Antibody Fv variants against human SH3BGRL

Target, the human adapter protein SH3BGRL: VIRVYIASSSGSTAIKKKQQDVLGFLEANKIGFEEKDIAANEENRKWMRENVPENSRPATGYPLPPQIFNESQYRGDYDAFFEARENNAVYAFLGLTAPPGSKEAEVQAKQQA

Starting Fv, numbered sequentially along each chain: VH: EVQLVESGAEVKKPGSSVKVSCKASGGPFSNYAISWVRQAPGQGPEWMGSIWPLLGWTNYAPKFQGRVTITADDFAGTVYMELSSLRSEDTAMYYCAKDSFGWYEFDYWGKGTTVTVSS VL: QSVLTQPPSVSAAPGQKVTISCSGSSSNIGDDYVSWYQQLPGTAPKLLIYDNNRRPSGIPDRFSGSKSGTSATLGITGLQTGDEANYYCGTWDRSLSNYEVFGGGTKLTVL

In silico complex, binder last:
């Protein structure tokens, strides 16, 4: 299952928008997911810190939400999600199979030709 | 680089409250938390609580739960700490400290401000 | 009575090495990361080590940190008279509720 770590009470419009973009994409494409709120839950904060790879952390500070996992496997942050969407590679980014007939499946078929 | 400036020293009577401010430079809060840490004379630091405005969380040490309130004014770039029901044991240097790492590791400290509680 | 126990003092001559210990438990050092702070007389604490063994920018590599089990150690090599200060360890404690704790401090004297 896809797990998205978010801060529901964030004081940042930019963070709220990024979270909504990710969650909205998952909802619109009927991809099952769980939200993990770090704003009120210390265990979610600890788990996220321990499981975001060092090379995916900012130079200073805490990895900012949204942070995206497939089960316990780290997939990326908002920038990685955005880049995957721009390249029609969101399902691959999530570690999922693209639906037949989707733009992503079509792009992958052309690359094999 | 963020600079932290605490409000001026306070002298208070037992039973009253104190509200100390901490002005952070550089506009609205970014990827860091602000903690309040106090240090009584001759003793080690004592963490009171933290606020992370960007992520929307506030956390208090059990010892101060119910007496301390930490708030932020994001527009002003200012964090406030209010400690109520003051006693002589609350006499200490009070620091605001920046946690850029998100795990209560304070990479920049204000100069501190003294709160003295005496009758 | 601190949750984290440090020796009250250590001393050594300029150029020598010292280590400062910080003893805790499985509910703090054993399960969470340790930071170290230097406090020069009359000043606020300054971060030396975070995440057990990492140095912030501007901290020389003669300061090092390590952790084993429920204990952490700050190492200082090439001692200078300017290193004379109080040193505190800090970590997250989960025993009663989640909160940050500091050690009682170690005074370093450089003779």
């Amino acid at each position: 299952v896809i797990r998205v770590y978010i801060a529901s009470s964030s004081g940042s419009t930019a963070i709220k928008k990024k979270q909504q973009d990710v969650l909205g994409f998952l909802e619109a494409n009927k991809i099952g997911f769980e939200e993990k709120d770090i704003a009120a839950n210390e265990e979610n904060r600890k788990w996220m810190r321990e499981n975001v790879p060092e090379n995916s952390r900012p130079a200073t500070g805490y990895p900012l939400p949204p942070q995206i996992f497939n089960e316990s496997q780290y997939r990326g942050d908002y920038d990685a999600f955005f880049e995957a969407r721009e390249n029609n590679a969101v399902y691959a980014f999530l570690g999922l199979t693209a639906p037949p007939g989707s733009k992503e499946a079509e792009v992958q078929a052309k690359q094999q030709a | 680089e963020v600079q932290l400036v605490e409000s001026g020293a306070e002298v208070k009577k037992p039973g009253s409250s104190v509200k100390v401010s901490c002005k952070a430079s550089g506009g609205p809060f970014s990827n860091y938390a602000i903690s309040w840490v106090r240090q009584a004379p001759g003793q080690g630091p004592e963490w009171m609580g933290s606020i992370w405005p960007l992520l929307g969380w506030t956390n208090y040490a059990p010892k101060f739960q119910g007496r301390v309130t930490i708030t932020a004014d994001d527009f002003a770039g200012t964090v406030y700490m209010e400690l109520s029901s003051l006693r002589s044991e609350d006499t200490a240097m009070y620091y605001c400290a920046k946690d850029s790492f998100g795990w209560y590791e304070f990479d920049y400290w204000g100069k501190g401000t003294t709160v003295t509680v005496s009758s | 009575q601190s949750v984290l126990t440090q020796p009250p003092s250590v001393s050594a001559a300029p150029g020598q090495k010292v280590t400062i210990s910080c003893s805790g438990s499985s509910s703090n050092i054993g399960d969470d990361y340790v930071s170290w702070y230097q406090q020069l007389p009359g000043t606020a604490p300054k971060l030396l080590i975070y995440d057990n063994n990492r140095r912030p920018s501007g901290i020389p590599d003669r300061f090092s940190g390590s952790k084993s089990g429920t204990s952490a150690t700050l190492g200082i090599t090439g001692l200078q008279t300017g290193d004379e200060a109080n040193y505190y360890c800090g970590t997250w404690d989960r025993s009663l509720s989640n909160y940050e704790v500091f050690g009682g401090g170690t005074k370093l004297t450089v003779l």

All structures and binding effects described here were computed by a model, not measured.

1. Heavy W57F, in CDR-H2, ranked about level with the starting design, which remained the template. The tryptophan had rested against target I38, A39 and R45, and the smaller phenylalanine still reached A39 and R45. Elsewhere, heavy N31 and Y32 gained contacts along the target's T60 to Y62 loop, while backbone hydrogen bonds to target G11 and G61 disappeared. The full indole ring appeared dispensable.

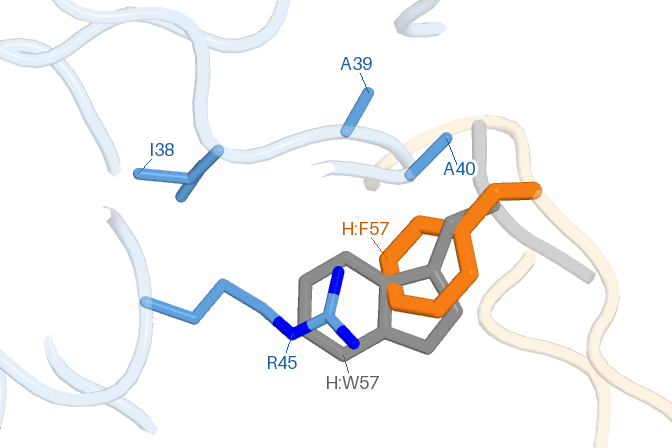
Heavy W57F, with the old side chain in gray, the new one in orange, and target I38, A39, A40 and R45 in blue. In every panel, a dashed line is a polar contact in that particular model; only those that persist from model to model count as bonds in the text.

2. Heavy W57G was a poorer predicted binder than the template. Glycine removed the side chain that had covered target I38, A39 and R45, and the model could not place the new residue reliably. Any explanation is therefore tentative, but lost nonpolar contact and a more flexible loop are both plausible costs.

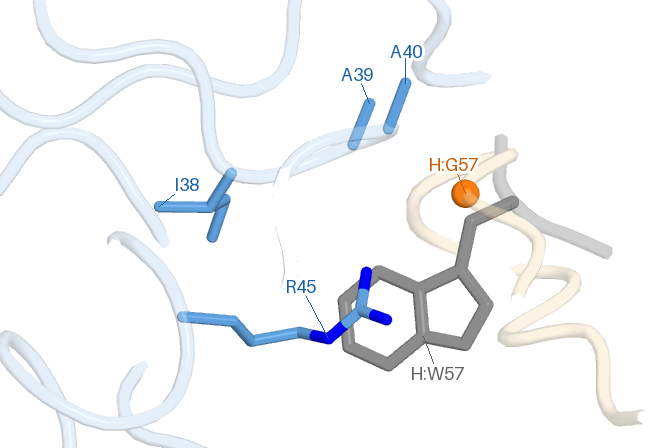
Heavy W57G beside target I38, A39, A40 and R45.

3. Heavy F101M, in CDR-H3, left predicted binding essentially unchanged and was not kept. The phenylalanine had only grazed target G61, whereas methionine lay against target T60. Light D32 gained a salt bridge to target R49, but heavy W57 and W103 lost packing on target I38 and K46, respectively. These and other shifts may have offset one another.

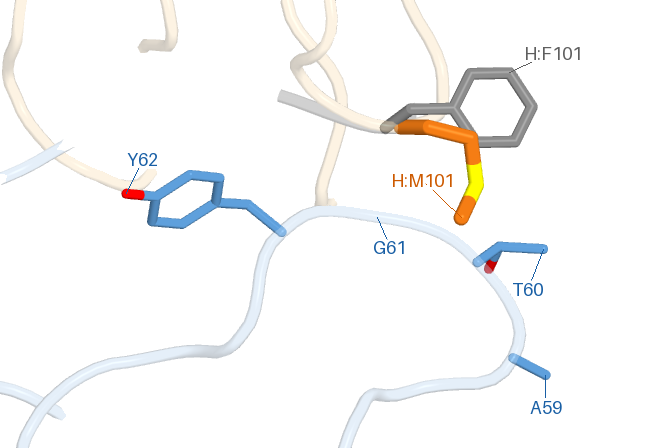
Heavy F101M with target A59, T60, G61 and Y62.

4. Heavy W57I ranked higher and became the template. Isoleucine kept the packing on target A39 and R45, though not on I38. New hydrogen bonds joined the heavy L55 backbone to target S9 and heavy Y104 to target R45, while heavy L54 lost its backbone bond to target G11. Taken with the phenylalanine and glycine results, this suggests that a compact, branched side chain supplies enough nonpolar surface while letting its neighbors settle against the target.

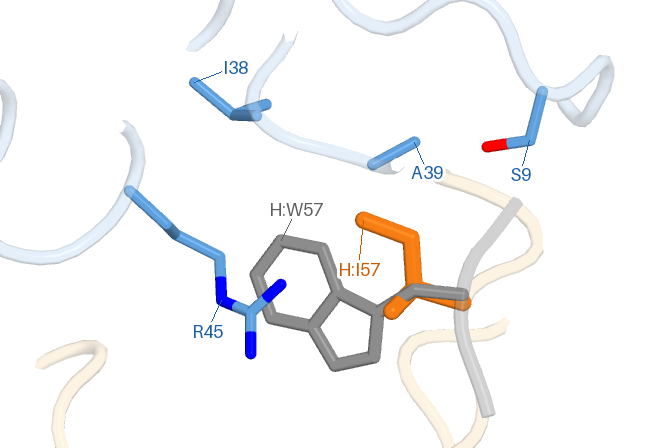
Heavy W57I among target S9, I38, A39 and R45.

5. With heavy N31I, in CDR-H1, predicted binding was far weaker. In the template, the asparagine had hydrogen-bonded to the backbone of target Y62 and nestled against target G61 and L64. Isoleucine, whose side chain cannot form hydrogen bonds, held no persistent contact. Light W92 also lost its packing on target E42, and new CDR-H2 contacts with target G11 and S12 did not compensate. The target backbone here probably needs a polar partner, and the asparagine stayed.

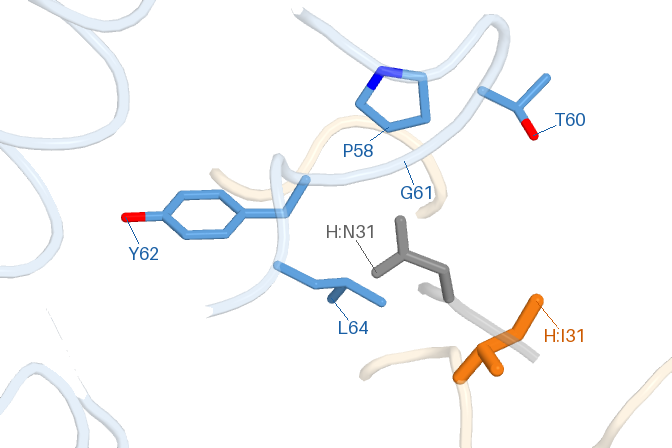
Heavy N31I near target P58, T60, G61, Y62 and L64.

6. Heavy N59K + light N98A was predicted to stabilize the complex, and both mutations entered the template. At heavy position 59, in CDR-H2, a hydrogen bond to target E42 gave way to a salt bridge, with the lysine also packing against that glutamate. Light position 98, in CDR-L3, only brushed target E42 before and after. The new charge pair is the likelier source of the gain, but neither mutation was tested alone, so the credit cannot be assigned.

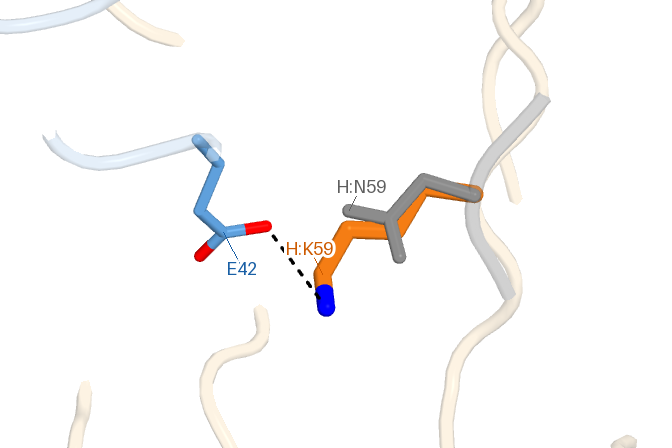
Heavy N59K and target E42.

7. Heavy F101W ranked lower than the template and was dropped. Like the phenylalanine in this template, tryptophan hydrogen-bonded to target R49 through its backbone, so the larger ring added no contact of its own. Despite some gains elsewhere, heavy N31 lost its hydrogen bond to the target Y62 backbone. The extra bulk may have disturbed the fit of the neighboring loop.

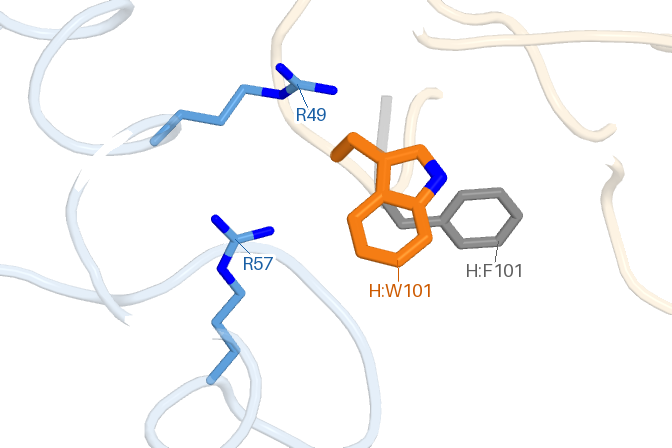
Heavy F101W with target R49 and R57.

8. Heavy F101A made no appreciable difference to the ranking, so the template stood. Alanine gave up the backbone hydrogen bond to target R49 and made only glancing contact with target R49 and Y62. Heavy Y104 switched its hydrogen bond from target R45 to E42, and light Y33 lost its packing on target K46. That the ring could go without penalty suggests it contributed little overall.

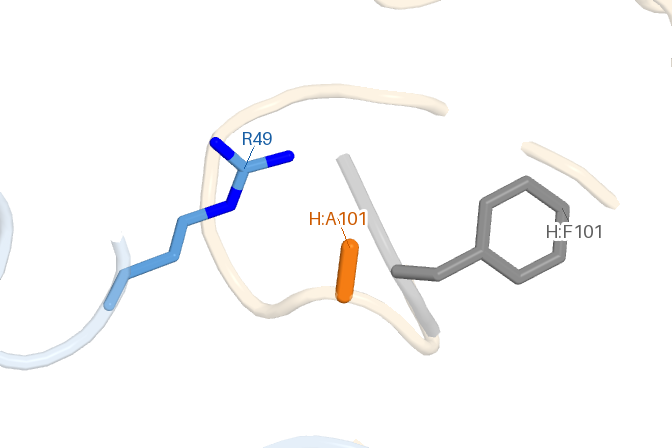
Heavy F101A next to target R49.

9. Heavy G102Q, in CDR-H3, was predicted to destabilize the complex and was set aside. The glycine backbone had hydrogen-bonded to target R49, which glutamine scarcely reached. The salt bridge from light D51 to that arginine also vanished, as did the packing of light Y33 on target K46, although heavy N31 and F101 gained contacts. Glycine may provide the room or backbone shape needed to hold target R49 between the two chains.

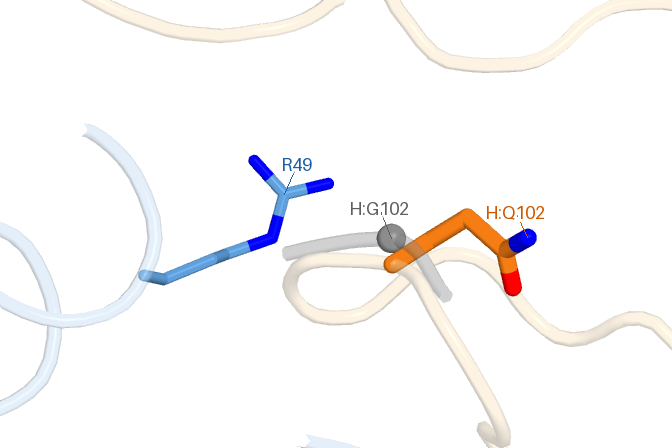
Heavy G102Q alongside target R49.

10. Heavy F101S was a better predicted binder and was carried forward. Serine lost the backbone hydrogen bond to target R49 and only skimmed target R49 and Y62, with no contact changes elsewhere. The contacts do not explain the gain. A small polar residue may suit this marginal position, since small size alone had not helped with alanine.

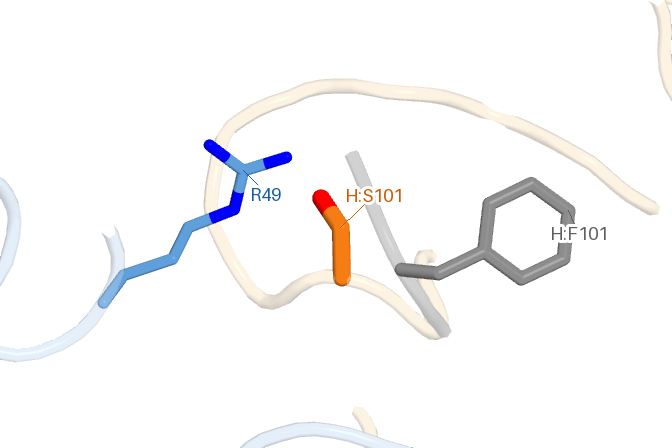
Heavy F101S beside target R49.

11. Heavy L54N, in CDR-H2, ranked much the same as the new template and was not adopted. The backbone hydrogen bond to target S10 survived, while leucine's packing on target L64 was exchanged for a hydrogen bond to target S12. Heavy L55 and S101 gained packing, but heavy N31 lost some contact with target Y62, and heavy E105 lost its salt bridge to target R49. The trade appeared roughly even.

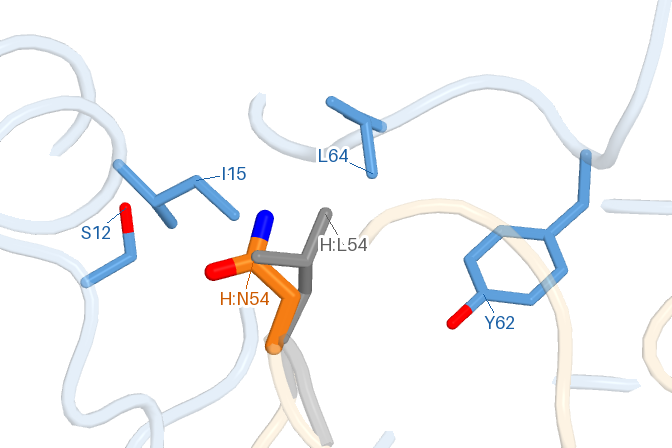
Heavy L54N among target S12, I15, Y62 and L64.

12. Heavy Y32F, in CDR-H1, was neutral for predicted binding, and the template kept its tyrosine. Either ring made only faint contact with target Y62, and the sole change elsewhere was new packing of heavy L55 on target I38. The hydroxyl apparently did little at this interface.

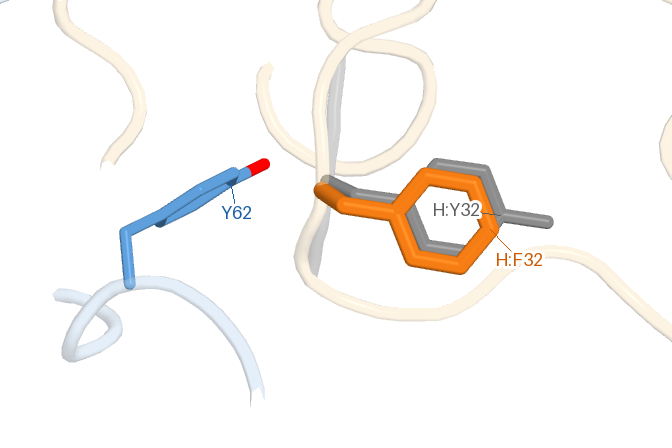
Heavy Y32F near target Y62.

13. Light Y33H, in CDR-L1, ranked far worse and was discarded. The tyrosine had lain against K46 and E50 on a target helix and hydrogen-bonded to E50. Histidine lost all of this and merely grazed target R49. Across the interface, heavy N31 lost contacts with target T60 and Y62, although other heavy-chain backbone bonds formed. The shorter ring probably could not reproduce tyrosine's combination of broad packing surface and far-reaching hydroxyl.

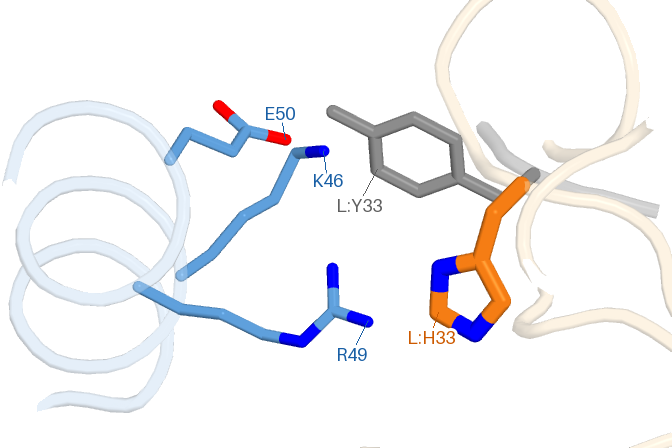
Light Y33H with target K46, R49 and E50.

14. Light D51Y + light W92Y gave weaker predicted binding, leaving the template unchanged. At light position 51, in CDR-L2, tyrosine replaced the salt bridge to target R49 with a hydrogen bond and packing. At light position 92, in CDR-L3, tyrosine kept the packing on target E42 and added a hydrogen bond. Some packing appeared elsewhere, but light Y33 lost its hydrogen bond to target E50, and light R54 its salt bridge to target E54. Lost charge pairing is a plausible cause, though the two mutations were not tested separately.

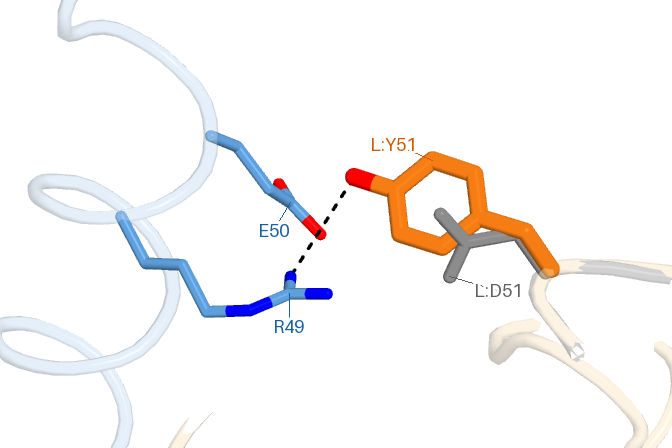
Light D51Y beside target R49 and E50.

Design 10 was the best overall, combining heavy W57I + N59K + F101S with light N98A. It ranked far higher than the starting design, and its interface was modelled with confidence.

Its sequence: VH: EVQLVESGAEVKKPGSSVKVSCKASGGPFSNYAISWVRQAPGQGPEWMGSIWPLLGITKYAPKFQGRVTITADDFAGTVYMELSSLRSEDTAMYYCAKDSSGWYEFDYWGKGTTVTVSS VL: QSVLTQPPSVSAAPGQKVTISCSGSSSNIGDDYVSWYQQLPGTAPKLLIYDNNRRPSGIPDRFSGSKSGTSATLGITGLQTGDEANYYCGTWDRSLSAYEVFGGGTKLTVL

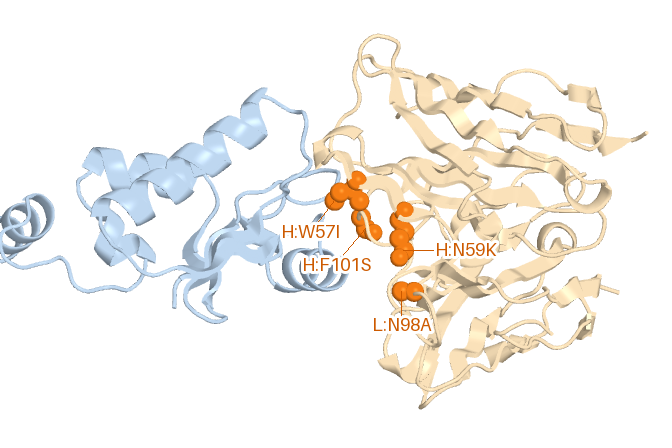
The whole final complex, with the target in pale blue, the binder in pale orange and the side chains that differ from the start as orange spheres.

Against the target's helical stretch from E42 to E54, the predictions favor complementary charges supported by aromatic packing. In the best design, heavy K59 paired with target E42, light R94 with target E43, light D32 with target K46, and light R54 with target E54, while light D51 and heavy E105 shared target R49. Light Y33, light W92 and heavy W103 supplied the rings, with the clearest evidence for tyrosine at light 33.

Against the target's loops, the predictions favor hydrogen bonds to the backbone and well-fitted nonpolar side chains. That means asparagine at heavy 31 for target Y62 and isoleucine at heavy 57 over target I38 and A39, with heavy W52 and L55 also lying against target Y62. In CDR-H3, they favor serine at heavy 101 and glycine at heavy 102. Heavy 32 and 54 each tolerated the one substitution tried.

The predictions argue against a nonpolar replacement at heavy 31, a shorter ring at light 33, removing the side chain at heavy 57, and adding bulk with tryptophan at heavy 101 or glutamine at heavy 102. Less certainly, they also argue against giving up the negative charge at light 51.